Client: What is the target, and where does the binder sit on it?

Consultant: It is a tetratricopeptide repeat protein from Cyanobacteriota, possibly just one domain of it. The site spans helices and adjoining loops, which a 65-residue minibinder meets mainly with its first helix. All structures here, and all gains, losses and ties in binding, are computed rather than measured.

Client: The target sequence is: MKRADGVLLTVRLLLPKKPIRQAQKLKTLTQYVQRHPSGWKKRLALAELRYEMGHWEEAILDFRWVLARQPNLPQGLSVRLKLAKMLEILERPAEAMPVYQAALNRITYEPSRQYLQQAMESCQKNVDVAANDNNPHREEI

The starting binder, our current lead, is: SLEAEIARLEKIHSKLAYRVVQIQAEKEQTGSKKELKELSELEAKVKSATGLVGQRIAELKEALA

Is a mutant with alanine 17 to leucine and glutamate 28 to serine a stronger or weaker binder?

Consultant: Far weaker, by prediction. In the lead, binder Ala17 rests against target Pro111. Binder Glu28 hydrogen-bonds to the target backbone at Leu77 and Ser78 and forms a salt bridge with Arg106. Leucine may crowd the first spot and serine fall short of the second, but the mutant cannot be placed reliably, and the two effects cannot be separated.

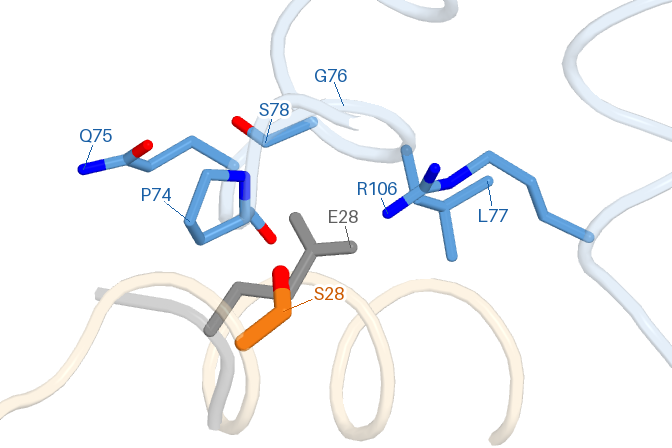
Glutamate 28 to serine, overlaid on the earlier pose near target Leu77, Ser78 and Arg106, with the old side chain gray, the new one orange and target residues blue. In every panel, a dashed line is a polar contact in that particular model; the text follows the consensus of the predictions, so the two can differ.

Client: If the current lead acquires just glutamate 28 to glutamine, which way does binding move?

Consultant: Sharply downward, the prediction says, with no dependable bound arrangement. Glutamine is about the same size but uncharged, with an amide replacing the carboxylate. That suggests the target backbone at Leu77 and Ser78, and perhaps Arg106, prefers a negatively charged hydrogen-bond acceptor.

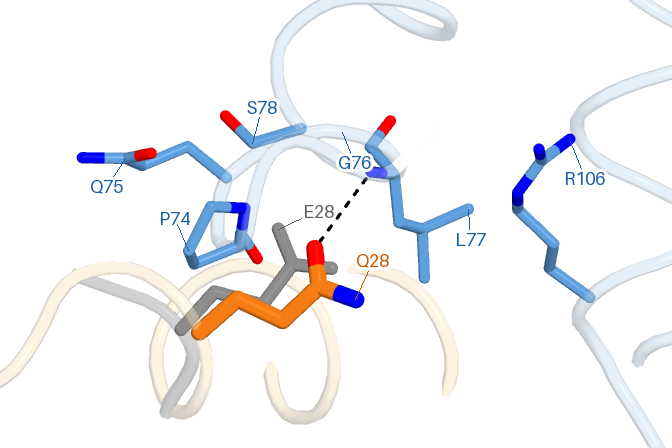
Glutamate 28 to glutamine, with target Pro74 through Ser78 and Arg106.

Client: Should alanine 25 to valine, paired with glutamate 28 to glutamine, be adopted or avoided?

Consultant: Avoided, as predicted binding drops steeply. Binder Ala25 lies against target Ser78 in the lead, but where this mutant sits is uncertain. The glutamine is very damaging alone, so we learn little about valine.

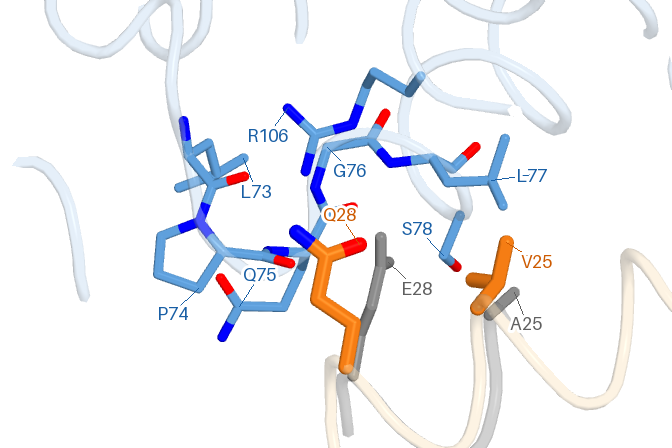
Alanine 25 to valine and glutamate 28 to glutamine, overlaid on the earlier pose near target Leu73 through Ser78 and Arg106.

Client: Is binding diminished with serine 14 to tryptophan?

Consultant: Yes, it is computed to be diminished. Binder Ser14 only grazes target Tyr115, whereas tryptophan lies against that ring and hydrogen-bonds to target Gln118. Those contacts look helpful, so they do not explain the loss.

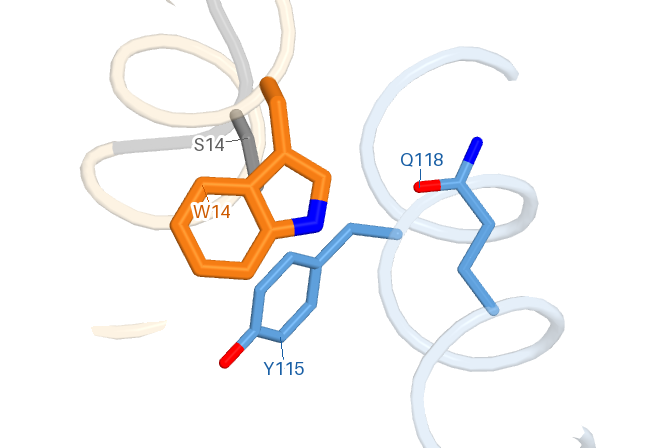
Serine 14 to tryptophan, beside target Tyr115 and Gln118.

Client: With histidine 13 to tyrosine and alanine 17 to glycine, is binding tightened or loosened?

Consultant: Tightened, as modelled, and this mutant becomes the current lead. Binder His13 hardly reaches target Pro111, while the larger tyrosine ring covers both Pro111 and Gln114. Binder Gly17 gives up alanine's contact with Pro111 but keeps the backbone hydrogen bond to target Ser112.

Elsewhere, binder Ser14 gains a hydrogen bond to target Gln118, and some contacts go, including binder Glu28's salt bridge with target Arg106. The broader ring plausibly helps, though this pair alone cannot assign credit.

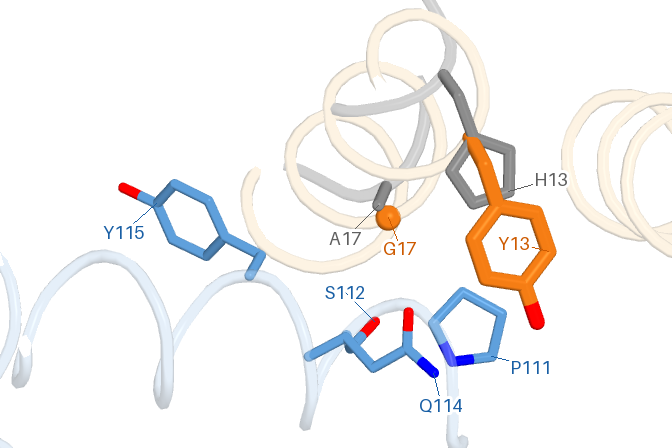
Histidine 13 to tyrosine and alanine 17 to glycine, with target Pro111, Ser112, Gln114 and Tyr115.

Client: Does alanine 25 to lysine make a stronger or weaker binder than the current lead?

Consultant: A much weaker one is predicted. Binder Ala25 holds its small methyl group against target Ser78, and a long, charged lysine probably finds no room there. With no trustworthy placement for the mutant, that remains an inference.

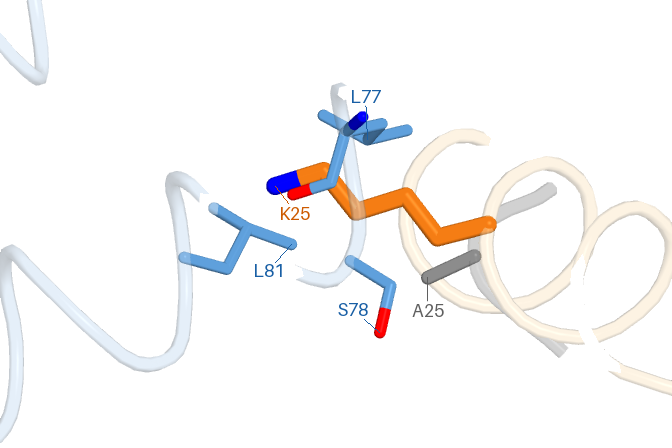
Alanine 25 to lysine, overlaid on the earlier pose beside target Leu77, Ser78 and Leu81.

Client: Suppose the lead acquires glutamine 29 to aspartate. Where does binding go?

Consultant: Upward, by prediction, so the substitution joins the current lead. Binder Gln29 touches target Ser78 and hydrogen-bonds to it. Aspartate keeps that bond and adds a salt bridge with target Lys82. It also sits near the negative target Glu48, but the attraction apparently outweighs the repulsion.

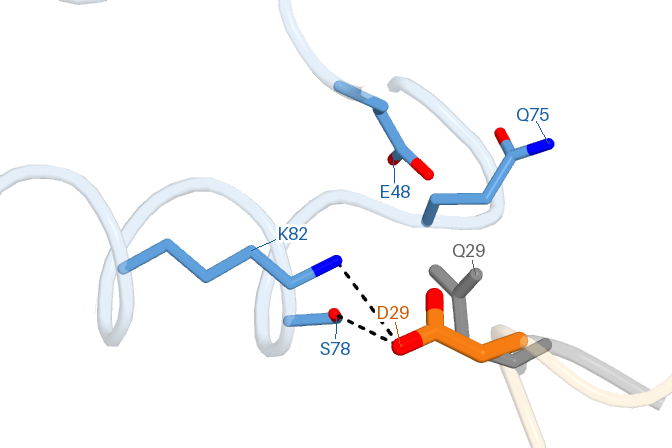
Glutamine 29 to aspartate, among target Glu48, Gln75, Ser78 and Lys82.

Client: Should valine 20 to phenylalanine be adopted or avoided?

Consultant: Avoided, since modelled binding drops. Both side chains rest on target Tyr109, so the larger ring finds no new partner. Compact valine may simply fit better, though the contacts do not settle why.

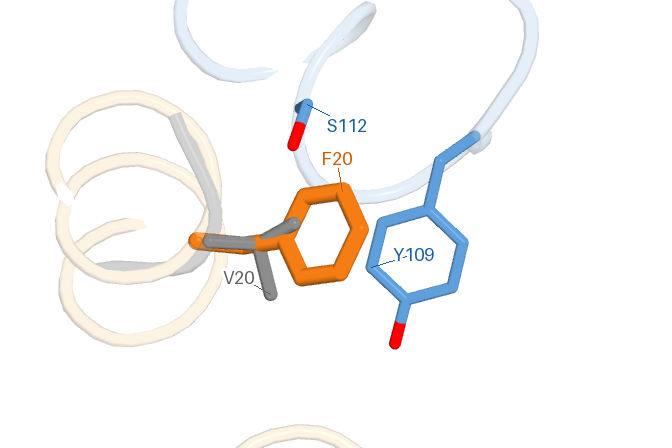
Valine 20 to phenylalanine, next to target Tyr109 and Ser112.

Client: Is binding diminished by glutamate 28 to serine on its own?

Consultant: Yes, greatly, according to the prediction. Binder Glu28 lies along target Pro74, Gln75 and Leu77 while bonding to the backbone of Leu77 and Ser78. Serine merely brushes Pro74, Gln75 and Ser78 and makes neither bond. Backbone NH groups at the start of a helix often welcome a carboxylate, and serine seems too short to stand in.

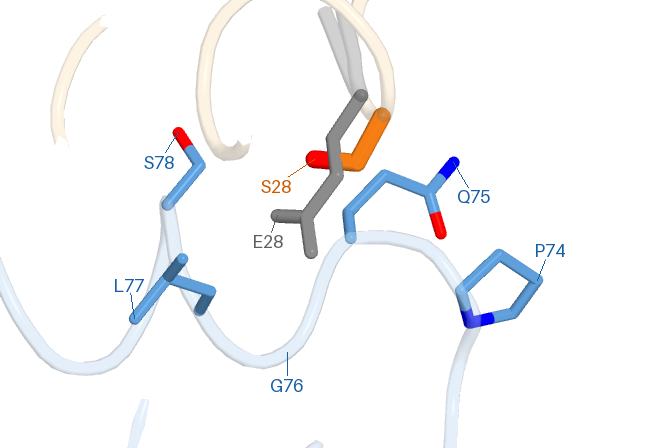
Glutamate 28 to serine, alongside target Pro74 through Ser78.

Client: Does valine 21 to isoleucine tighten or loosen binding?

Consultant: It is computed to tighten it, and the current lead now carries Ile21 too. Binder Val21 contacts target Leu77, Leu81 and Ser112. Isoleucine keeps both leucines and trades Ser112 for target Tyr115 and Leu116. Its extra carbon probably fills this hydrophobic patch more completely.

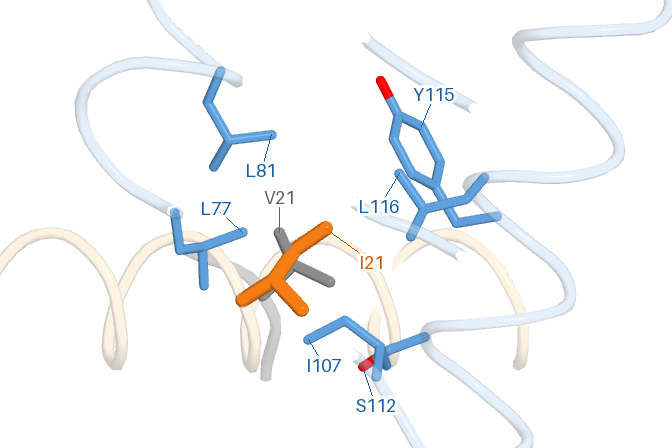
Valine 21 to isoleucine, with target Leu77, Leu81, Ser112, Tyr115 and Leu116.

Client: Is the aspartate 29 to tyrosine mutant stronger or weaker than that lead?

Consultant: Weaker, as predicted. Tyrosine hydrogen-bonds to target Glu48 and leans on Glu48, Gln75 and Ser78, but forfeits aspartate's bond to Ser78 and its salt bridge with target Lys82. Relieving the repulsion from Glu48 apparently does not repay those losses.

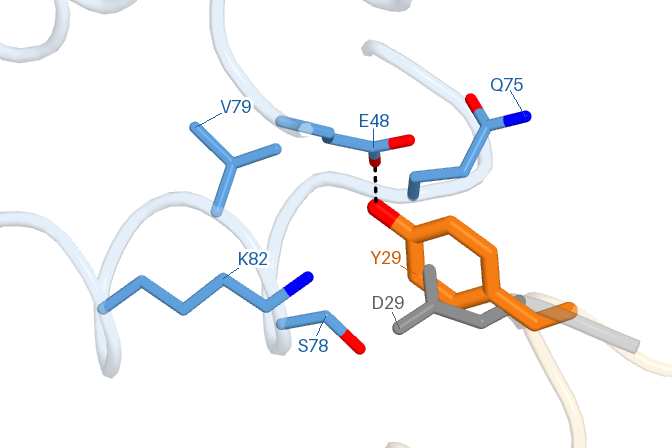
Aspartate 29 to tyrosine, near target Glu48, Gln75, Ser78 and Lys82.

Client: If the lead takes on glutamate 28 to tyrosine, which direction does binding move?

Consultant: A long way down, in the model. The ring still meets target Pro74 and Gln75, but the backbone bonds to Leu77 and Ser78 vanish. Binder Ile21 also leaves target Tyr115 and Leu116, suggesting that the disturbance spreads along the helix.

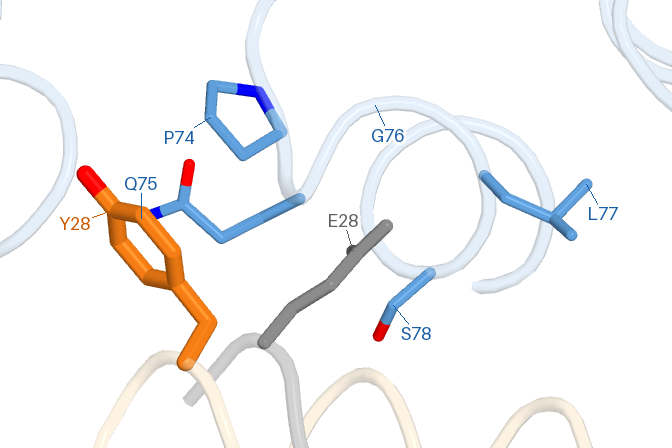
Glutamate 28 to tyrosine, with target Pro74 through Ser78.

Client: Should serine 14 to asparagine with threonine 50 to aspartate be adopted or avoided?

Consultant: Avoided, because expected binding falls heavily. Binder Asn14 touches target Tyr115 instead of bonding to Gln118. On the binder's second helix, Asp50 exchanges threonine's contact with target Pro111 for a hydrogen bond to Tyr109. Binder Tyr13 also loses target Gln114. A charge beside that largely nonpolar surface may be costly, but neither substitution can be blamed alone.

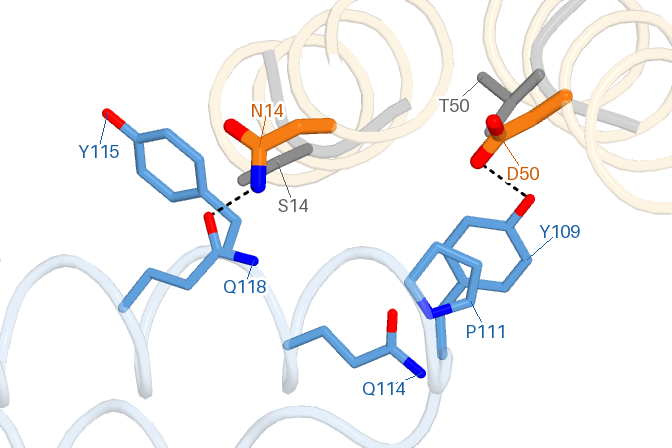
Serine 14 to asparagine and threonine 50 to aspartate, with target Tyr109, Pro111, Tyr115 and Gln118.

Client: Is binding diminished by changing tyrosine 13 back to histidine?

Consultant: Yes, predicted binding is diminished. Histidine keeps target Pro111 but no longer reaches Gln114. This mutant isolates binder position 13, supporting the idea that tyrosine's longer reach contributes to the earlier paired gain.

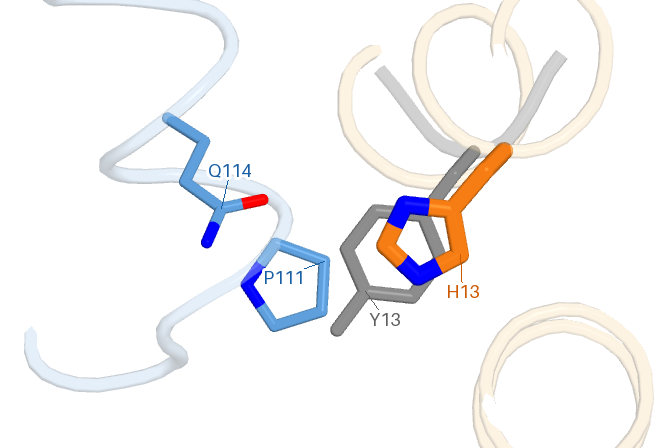
Tyrosine 13 to histidine, beside target Pro111 and Gln114.

Client: With tyrosine 18 to isoleucine and glutamine 24 to arginine, is binding tightened or loosened?

Consultant: Greatly loosened, going by the prediction, which offers no convincing complex. In the lead, binder Tyr18 lies against target Tyr115, and binder Gln24 skims target Leu77 and Ile107. Losing the aromatic contact could hurt, as could a bulky charge near hydrophobic residues, and the pair does not distinguish them.

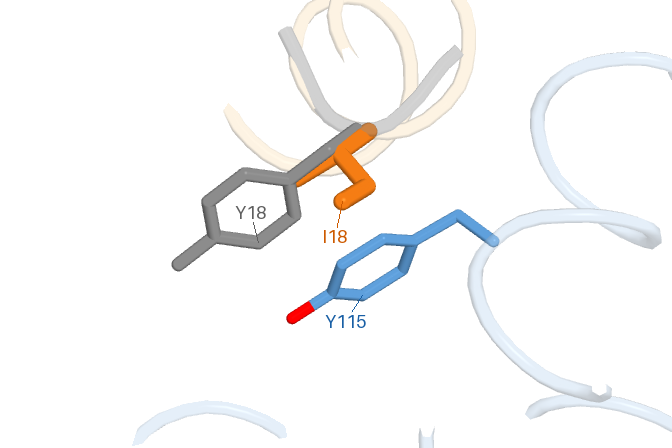
Tyrosine 18 to isoleucine, overlaid on the earlier pose beside target Tyr115.

Client: Does glutamate 28 to tryptophan give a stronger or weaker binder?

Consultant: Far weaker, as computed. Like tyrosine, tryptophan contacts target Pro74 and Gln75 without making glutamate's backbone bonds. Neighbouring binder Asp29 also loses its hydrogen bond to target Ser78. Bulk seems no replacement for a well-placed carboxylate.

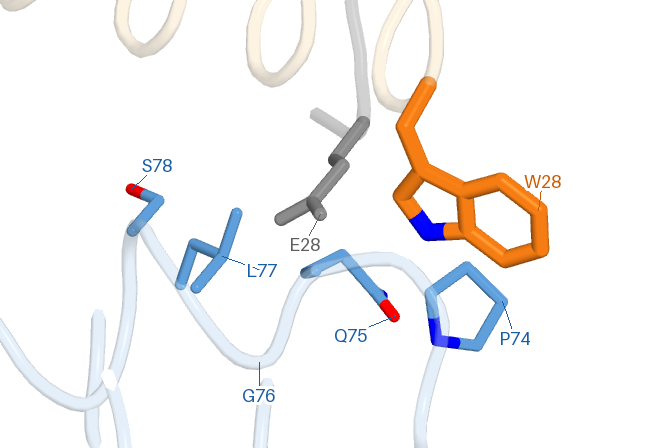
Glutamate 28 to tryptophan, alongside target Pro74 through Ser78.

Client: Suppose the lead acquires lysine 47 to glutamate. Which way does binding move?

Consultant: Downward, the prediction suggests. Either residue on the binder's second helix rests against target Tyr109, so the contacts leave the drop unexplained. The reversed charge may matter at longer range.

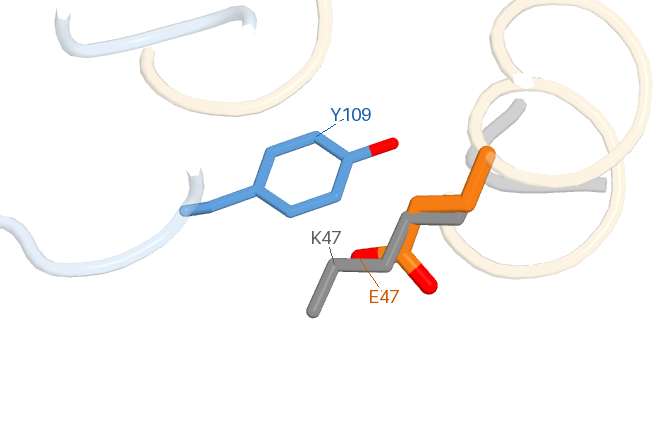
Lysine 47 to glutamate, next to target Tyr109.

Client: Should serine 14 to glycine with glycine 17 to alanine be adopted or avoided?

Consultant: Neither, necessarily. Predicted binding is about level, and the current lead stays. Binder Gly14 loses the hydrogen bond to target Gln118, while binder Ala17 regains target Pro111 and keeps the backbone bond to Ser112. The effects may cancel or both be small, but glycine at 17 does not appear essential.

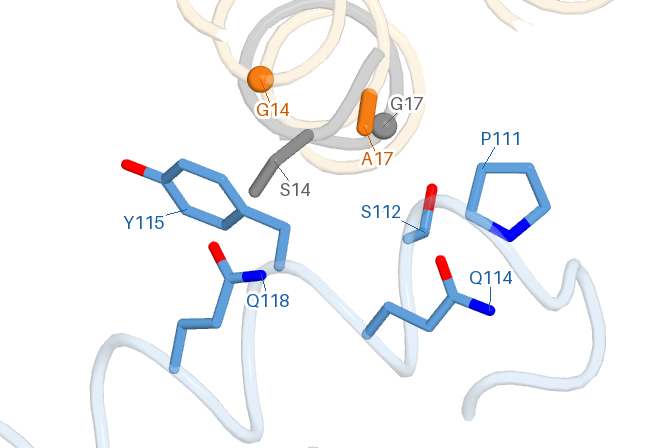
Serine 14 to glycine and glycine 17 to alanine, with target Pro111, Ser112, Tyr115 and Gln118.

Client: Which design comes out best overall?

Consultant: The one combining histidine 13 to tyrosine, alanine 17 to glycine, valine 21 to isoleucine and glutamine 29 to aspartate. It is predicted to bind far better than the start.

Its sequence is: SLEAEIARLEKIYSKLGYRVIQIQAEKEDTGSKKELKELSELEAKVKSATGLVGQRIAELKEALA

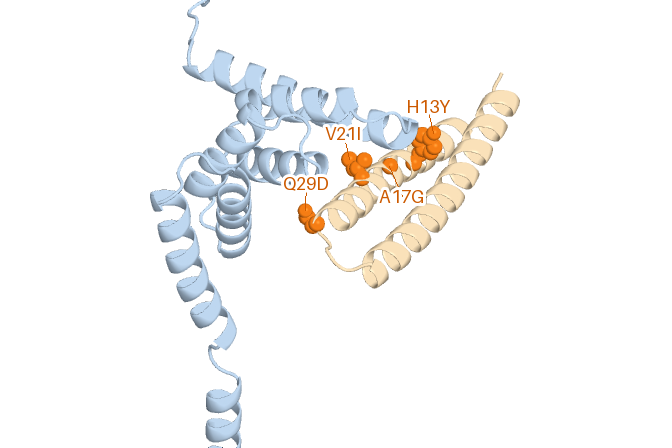
The whole final complex, with the target pale blue, the binder pale orange and side chains that differ from the start as orange spheres.

Client: So what does this target want from a binder?

Consultant: Above all, the predictions favor glutamate at binder position 28, bonded to the target backbone at Leu77 and Ser78. They also favor isoleucine at 21 for the patch of target Leu77, Leu81, Tyr115 and Leu116, aspartate at 29 facing target Lys82, and tyrosine at 13 across target Pro111 and Gln114.

Around these, they support keeping binder positions 14, 17 and 25 small, and binder Val20 and Lys47 against target Tyr109. Binder Tyr18 and Thr50 look worth retaining, although the evidence there, as at 17, comes only from paired substitutions.

They disfavor glutamine, serine or aromatic rings at binder position 28, lysine at 25, tryptophan at 14, phenylalanine at 20, tyrosine at 29 and glutamate at 47. Extra size appears to pay when a modest extension reaches new target surface and leaves the polar anchors intact.